Student: The target is the ferric uptake regulation protein from Treponema.

Target sequence: MRSSIYHTETKDLVLECLKEQKERNLSVLDIMAYLKEHGSTANITTVYRILDKFEEDNTVMRHGAEDGKKALFQYIEPQAGCMHHLHVQCTQCGRIIHLDCDTMEKAIQHISKEHGIEITCSASLLYGICSDCLKKREKAVDKSEGKKL

Starting minibinder: SKEEIEKAKKFLFEEFEEVQNKLYEEYKKIAKGLDEKSRKKLKKIYRNMKEFARDLYDDLEKAIDQ

Folding the sequences together gives this model.
Amino acid sequence: MRSSIYHTETKDLVLECLKEQKERNLSVLDIMAYLKEHGSTANITTVYRILDKFEEDNTVMRHGAEDGKKALFQYIEPQAGCMHHLHVQCTQCGRIIHLDCDTMEKAIQHISKEHGIEITCSASLLYGICSDCLKKREKAVDKSEGKKL
Amino acid sequence: SKEEIEKAKKFLFEEFEEVQNKLYEEYKKIAKGLDEKSRKKLKKIYRNMKEFARDLYDDLEKAIDQ
Repeated sequence: MRSSIYHTETKDLVLECLKEQKERNLSVLDIMAYLKEHGSTANITTVYRILDKFEEDNTVMRHGAEDGKKALFQYIEPQAGCMHHLHVQCTQCGRIIHLDCDTMEKAIQHISKEHGIEITCSASLLYGICSDCLKKREKAVDKSEGKKL
Repeated sequence: SKEEIEKAKKFLFEEFEEVQNKLYEEYKKIAKGLDEKSRKKLKKIYRNMKEFARDLYDDLEKAIDQ
């Protein structure tokens, strides 16, 4: 199984790149740069095929960049033990925040107890706007208003 | 010249990324209105179109390098 071993080495590097930068949305160019720094000669189409498999396995989340021209990818951390992790995606930059703290676990339990809904963590995604994007929006509004005061 | 080759590769790469993203977006849009059986067929078509574009990109990149 030589092709399986070959793809496994490149696959491992792509996964490591995503894990090390799990707080960021990565373009394929970002991933290619990481691979090049680690001695990989894989071409871009190989990386796209690996990312397709990771998307199918729910290892990564795919979404569009702000300019709408390219895909961005972010690592989805696998659950350890309990399967109740909620995710929040920023609708502006696509950053995904993993909600795995005790407070959120209690909130999930509350929803189950009081409202009779079992949240399925593997399919549950919330949407919002992260603080960094809110700051950028706030600055843009100030500039567009011209500060007439 | 070396700089013109790198500009052509960058242009090809950017166009390829746009095609991959456009295919994904159209697939998602069309899939919303389909039942599961039709969605599965659409997914096969989408996969084939992605692979065609990837093979074409590989061929074009090789041509630029020559």

Tutor: All structures and binding effects here are computed predictions, not measurements.

Student: Claim: the K22R variant binds better than the starting design, our parent. Agree or disagree?

Tutor: Disagree; it is predicted to be about equal. Neither lysine nor arginine at this spot on the binder's first helix makes steady contact with the target. The parent stays.

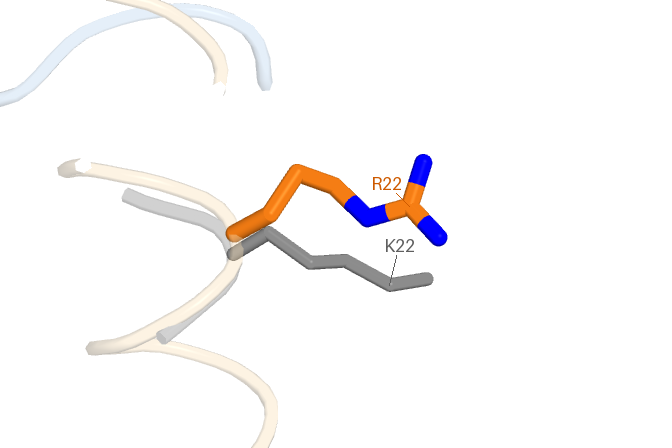
K22R, with the old side chain gray and the new one orange; target residues, blue in other close-ups, are too distant to appear. Dashes in these pictures mark polar contacts in a single prediction; the discussion ignores those that don't recur across predictions.

Student: True or false: a variant with E17D, Y24F, E25R and R47K would outperform the parent.

Tutor: False, it is expected to underperform. Binder position 17 trades contact with target K70 for a hydrogen bond to target Y48, and R25 newly reaches the backbone of target G68. F24 still rests on target R62, and K47 keeps the salt bridge to target E56. These contacts don't explain the drop, and no single swap can be blamed.

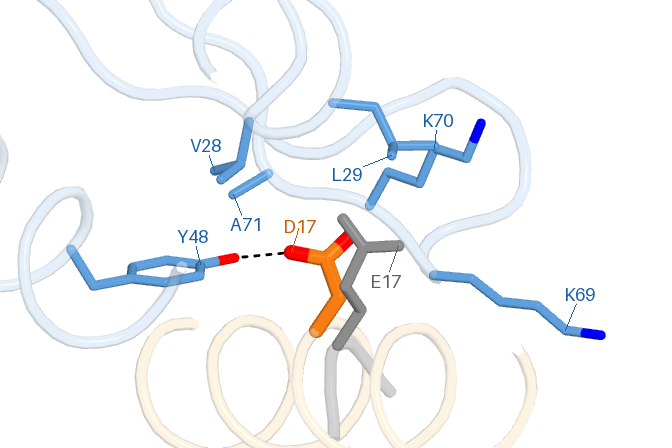
E17D with target V28, L29, Y48 and K69 to A71.

Student: Does R54E reduce how well the binder holds onto the target?

Tutor: Yes, the predicted hold is reduced. R54, on the binder's second helix, lies against target T45, Y48 and R49 and forms a salt bridge with D52. Glutamate pairs with R49 instead, but loses Y48 and brings negative charge near D52. Binder E51 also loses its own bridge to R49, so the new pairing may add little.

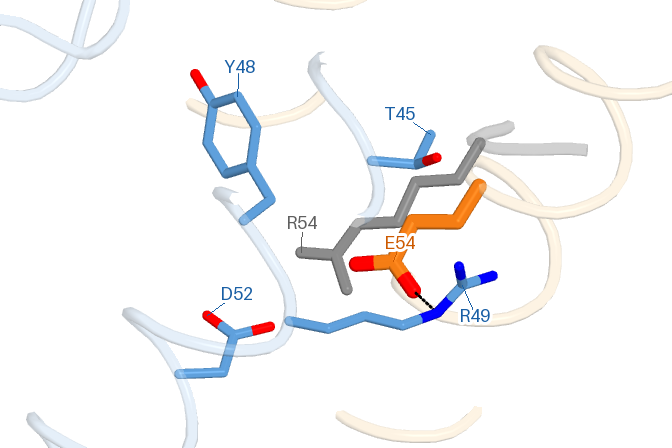
R54E with target T45, Y48, R49 and D52.

Student: Does R54V make this a weaker binder?

Tutor: Yes, it is predicted to be far weaker. No reliable bound arrangement emerges, so there are no new contacts to compare. Valine is probably too short to replace arginine's interactions, and its branching next to the backbone suits helices poorly.

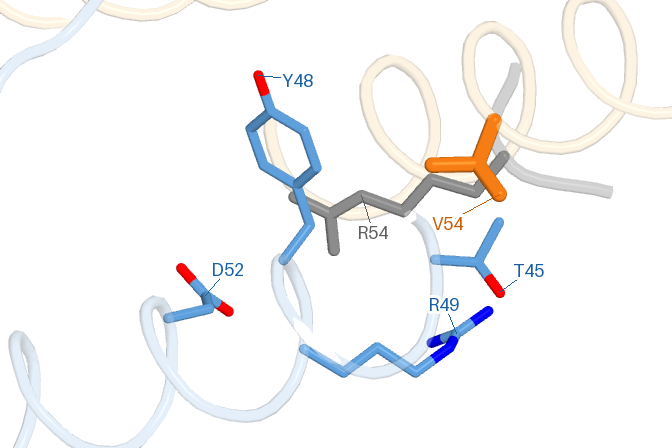
R54V with target T45, Y48, R49 and D52.

Student: Claim: combining F16I, E25R, R47N and Y57Q gives a better binder than the parent. Agree or disagree?

Tutor: Disagree; modelled binding is far worse. Binder F16 covers target I44, T45 and Y48, whereas isoleucine finds no steady partner. Position 57 keeps target T45 but loses I44, N47 turns the salt bridge with target E56 into a hydrogen bond, and R25 makes no lasting contact. The binder also shifts on the target. Losing the aromatic rings is a plausible cause, though the swaps aren't separated.

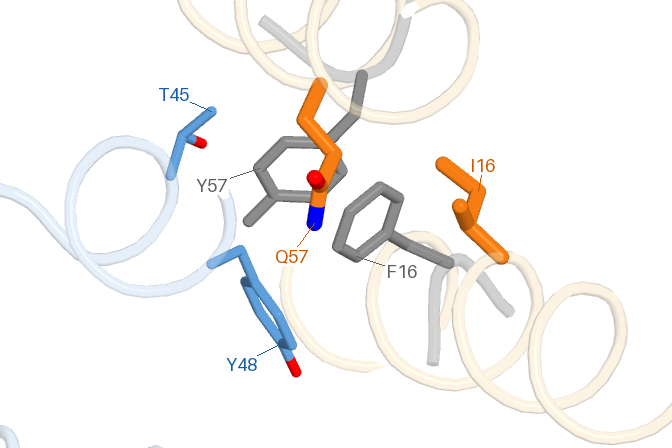
Y57Q and F16I with target T45 and Y48, the old binder overlaid on the new pose.

Student: True or false: the D58R variant would outperform the parent.

Tutor: False, the two are predicted to tie. This second-helix position gives up its hydrogen bond to target T45 but still touches it and now reaches N43, to which binder E61 gains a hydrogen bond. The changes may cancel out, and the parent keeps D58.

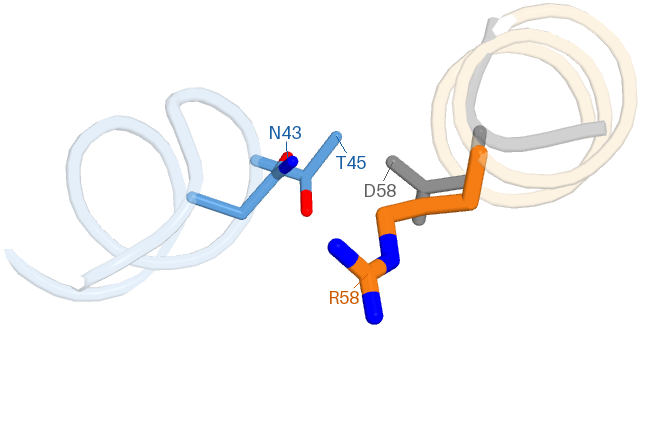
D58R with target N43 and T45.

Student: Does R54L loosen the binder's hold?

Tutor: Yes, the computed hold is reduced. Leucine still sits against target T45, Y48 and R49, but offers D52 no polar partner. That suggests nonpolar contact alone cannot replace arginine here.

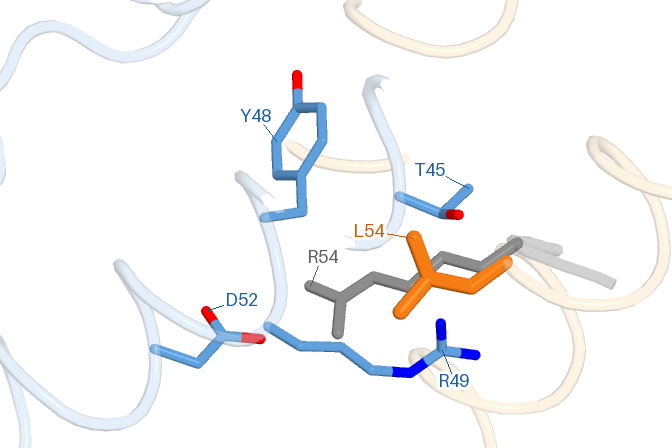
R54L with target T45, Y48, R49 and D52.

Student: Is the R54I variant a weaker binder than the parent?

Tutor: Yes, much weaker in the prediction. Isoleucine touches target T45 and R49 but misses both Y48 and D52. Like valine, it branches next to the backbone, which may be why both fare worse than leucine.

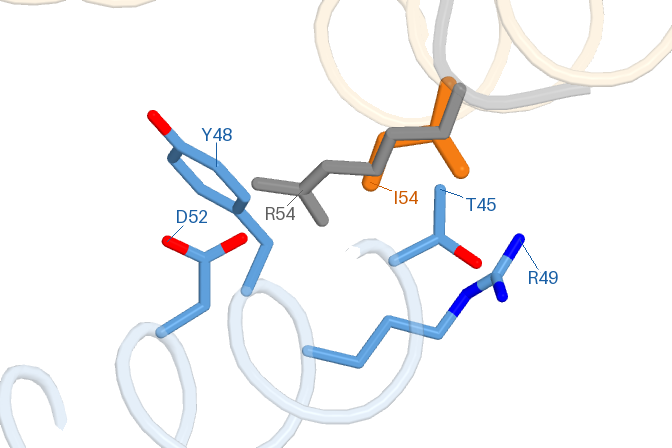
R54I with target T45, Y48, R49 and D52.

Student: Claim: the R54Y variant is a better binder than the parent. Agree or disagree?

Tutor: Agree, it is predicted to bind better. Tyrosine keeps the contacts with target T45, Y48 and R49 and hydrogen-bonds to D52, without putting positive charge beside R49. It seems to combine the packing leucine offers with a polar tip, while avoiding arginine's repulsion. This variant becomes the parent.

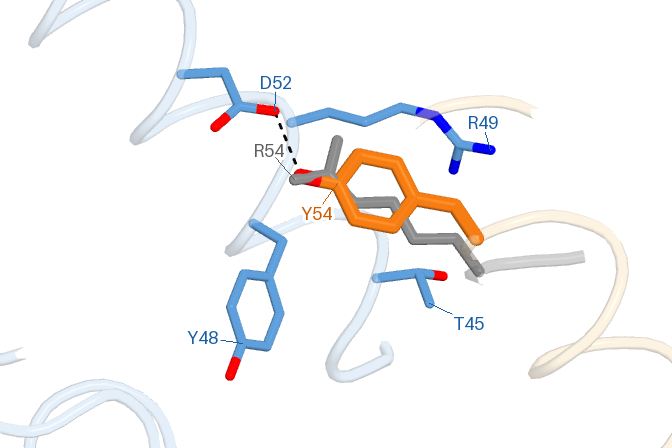
R54Y with target T45, Y48, R49 and D52.

Student: True or false: adding E17Q would outperform this new parent.

Tutor: False, a tie is expected. Glutamine leans on target K70 from the first helix just as glutamate does, so the negative charge appears dispensable. E17 stays.

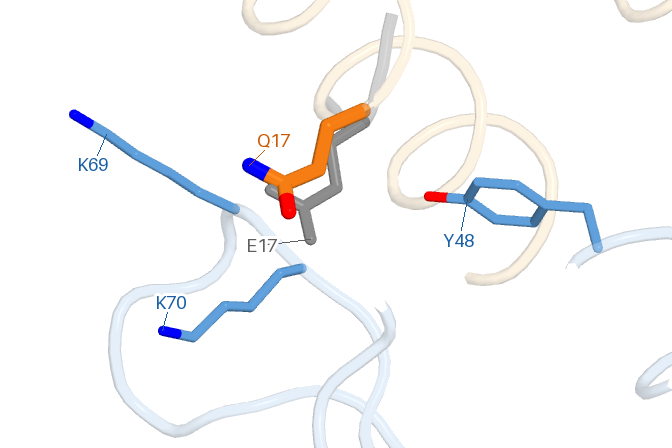
E17Q with target Y48, K69 and K70.

Student: Does Y24W reduce the hold on the target?

Tutor: No, the predicted hold becomes firmer. Tyrosine at this first-helix position rests on R62 in a target strand, while tryptophan covers both R62 and H63. Nearby, binder E17 gains a hydrogen bond to target Y48, and binder E18 a backbone one to target K69. The larger ring probably helps by burying more surface. Y24W joins R54Y in the parent.

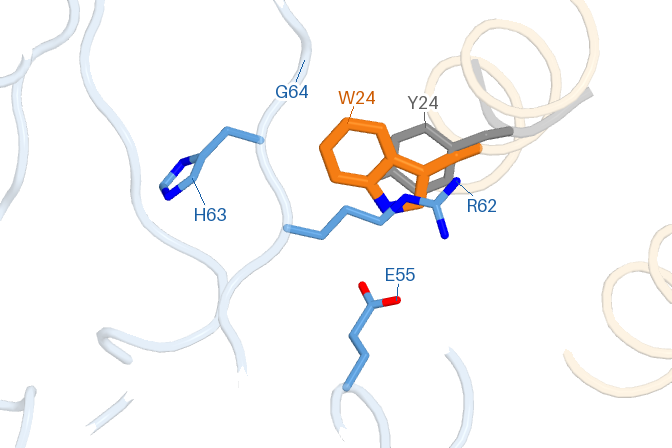
Y24W with target E55, R62, H63 and G64.

Student: Does Y57T make this a weaker binder?

Tutor: Yes, it is modelled as weaker. The tyrosine on the binder's second helix spans target I44 and T45, while threonine reaches only T45. Binder F16 picks up contact with both, but apparently cannot make up for the missing ring.

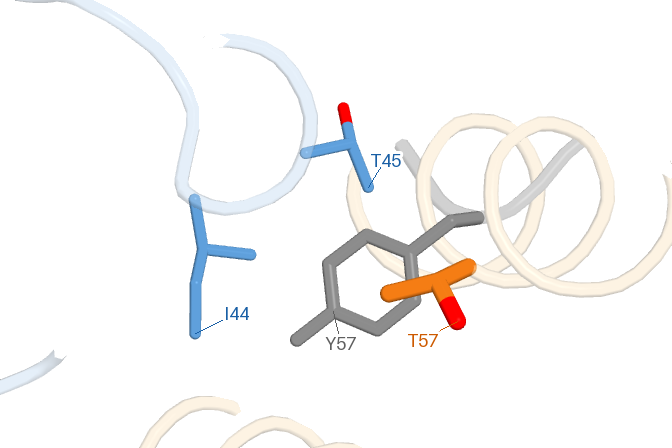
Y57T with target I44 and T45.

Student: Claim: a variant with E17H, E18D, D55N and D58E binds better than the parent. Agree or disagree?

Tutor: Disagree; predicted binding is far worse. Binder H17 keeps the hydrogen bond to target Y48 but leaves K70 for L29, and the shorter D18 loses target K69. N55 reduces a salt bridge with target R49 to a hydrogen bond, while E58 holds target T45 and adds a bridge to R49. A looser grip on the target's K69 and K70 loop may matter, but the effects can't be separated.

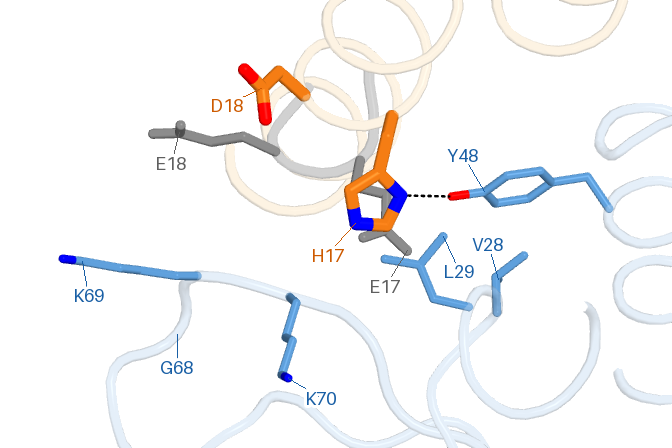
E17H and E18D with target V28, L29, Y48 and G68 to K70.

Student: True or false: the Y57N variant would outperform the parent.

Tutor: False, it is expected to underperform. Asparagine, like threonine, keeps target T45 and loses I44. Both results suggest that this hydrophobic target residue is better served by a large ring than by a small polar group.

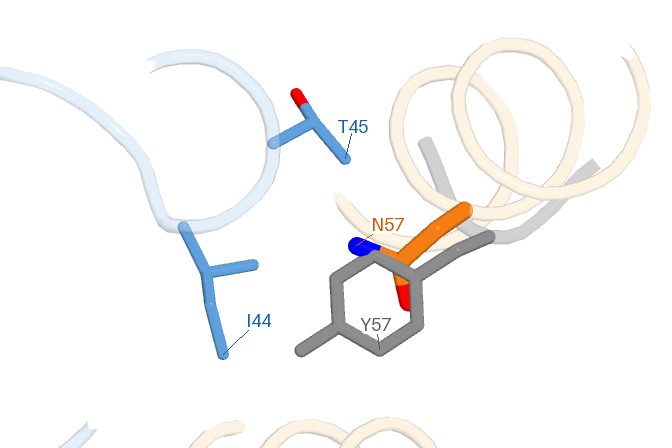
Y57N with target I44 and T45.

Student: Do E17I, Q20K, Y46K and D58E together reduce the hold?

Tutor: Yes, the computed hold falls sharply. In the parent, E17 and Q20 meet target Y48, Y46 only grazes target R62, and D58 hydrogen-bonds to target T45. The variant cannot be placed on the target with confidence, so contacts can't tell us which swap is responsible.

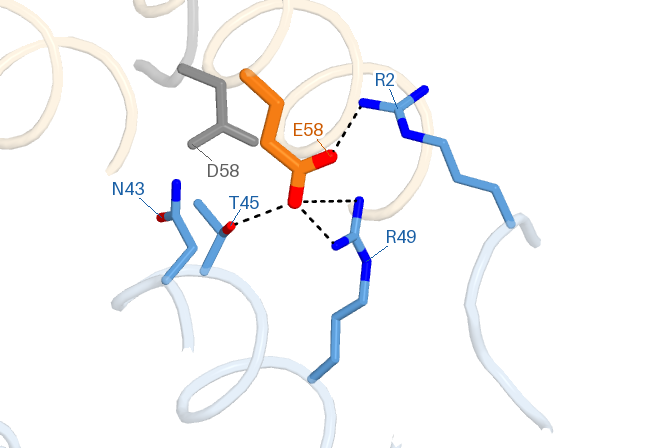
D58E with target R2, N43, T45 and R49.

Student: Does combining F13E, Q20L, N21F and M49A make a weaker binder?

Tutor: Not weaker; it is predicted to be stronger. Binder N21 hydrogen-bonds to the backbone of target G68 and touches K70, whereas phenylalanine spreads across G64, G68, K69, K70 and A71. L20 keeps the contact with target Y48, now through a nonpolar side chain. E13 retains target I44 but loses L29, and binder position 49 has no steady contact before or after. The broader packing of F21 is a tempting explanation, but the gain belongs to the whole set, which is carried forward.

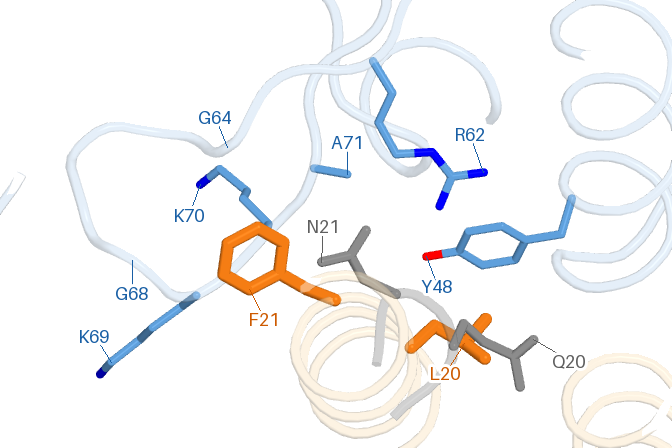
N21F and Q20L with target Y48, R62, G64 and G68 to A71.

Student: Which design is best overall?

Tutor: That last variant, carrying F13E, Q20L, N21F, Y24W, M49A and R54Y. It is predicted to bind far better than the start, with a confidently modelled interface.

Final sequence: SKEEIEKAKKFLEEEFEEVLFKLWEEYKKIAKGLDEKSRKKLKKIYRNAKEFAYDLYDDLEKAIDQ

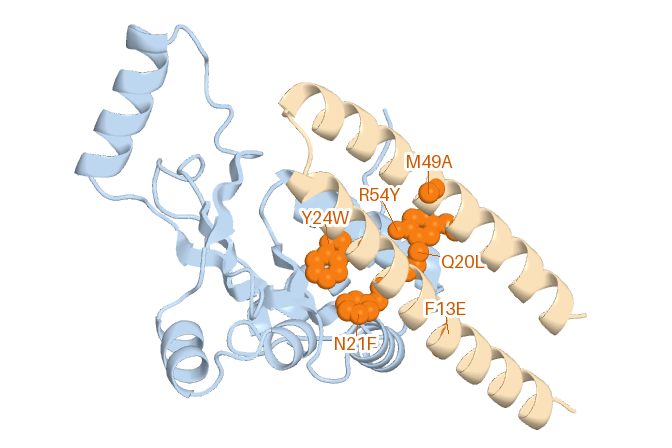
The final complex, with the target pale blue, the binder pale orange and side chains that differ from the start as orange spheres.

Student: What does this target want from a binder?

Tutor: The predictions favor large aromatic side chains from both binder helices. Against the target helix bearing I44, T45 and Y48, binder position 54 does best with tyrosine, which packs and also reaches target D52. Position 57 prefers its tyrosine to small polar residues, and binder F16 and L20 cover the same patch. At position 24, tryptophan is favored against target R62 and H63. Binder F21 covers the target loop from G68 to K70, though its support, like that for F16 and L20, comes only from combined swaps.

Around this core, the best design matches charges: binder E51, D55 and D58 pair with target R49, binder K50 with target D52, and binder R47 with target E56. Not every charge seems essential, since E17Q and D58R each tie with their parent.

The predictions argue against glutamate or leucine at binder position 54, and more strongly against valine or isoleucine. They also disfavor shrinking position 57, and suggest caution with combined swaps that strip rings from the core or pull the binder off target K69 and K70.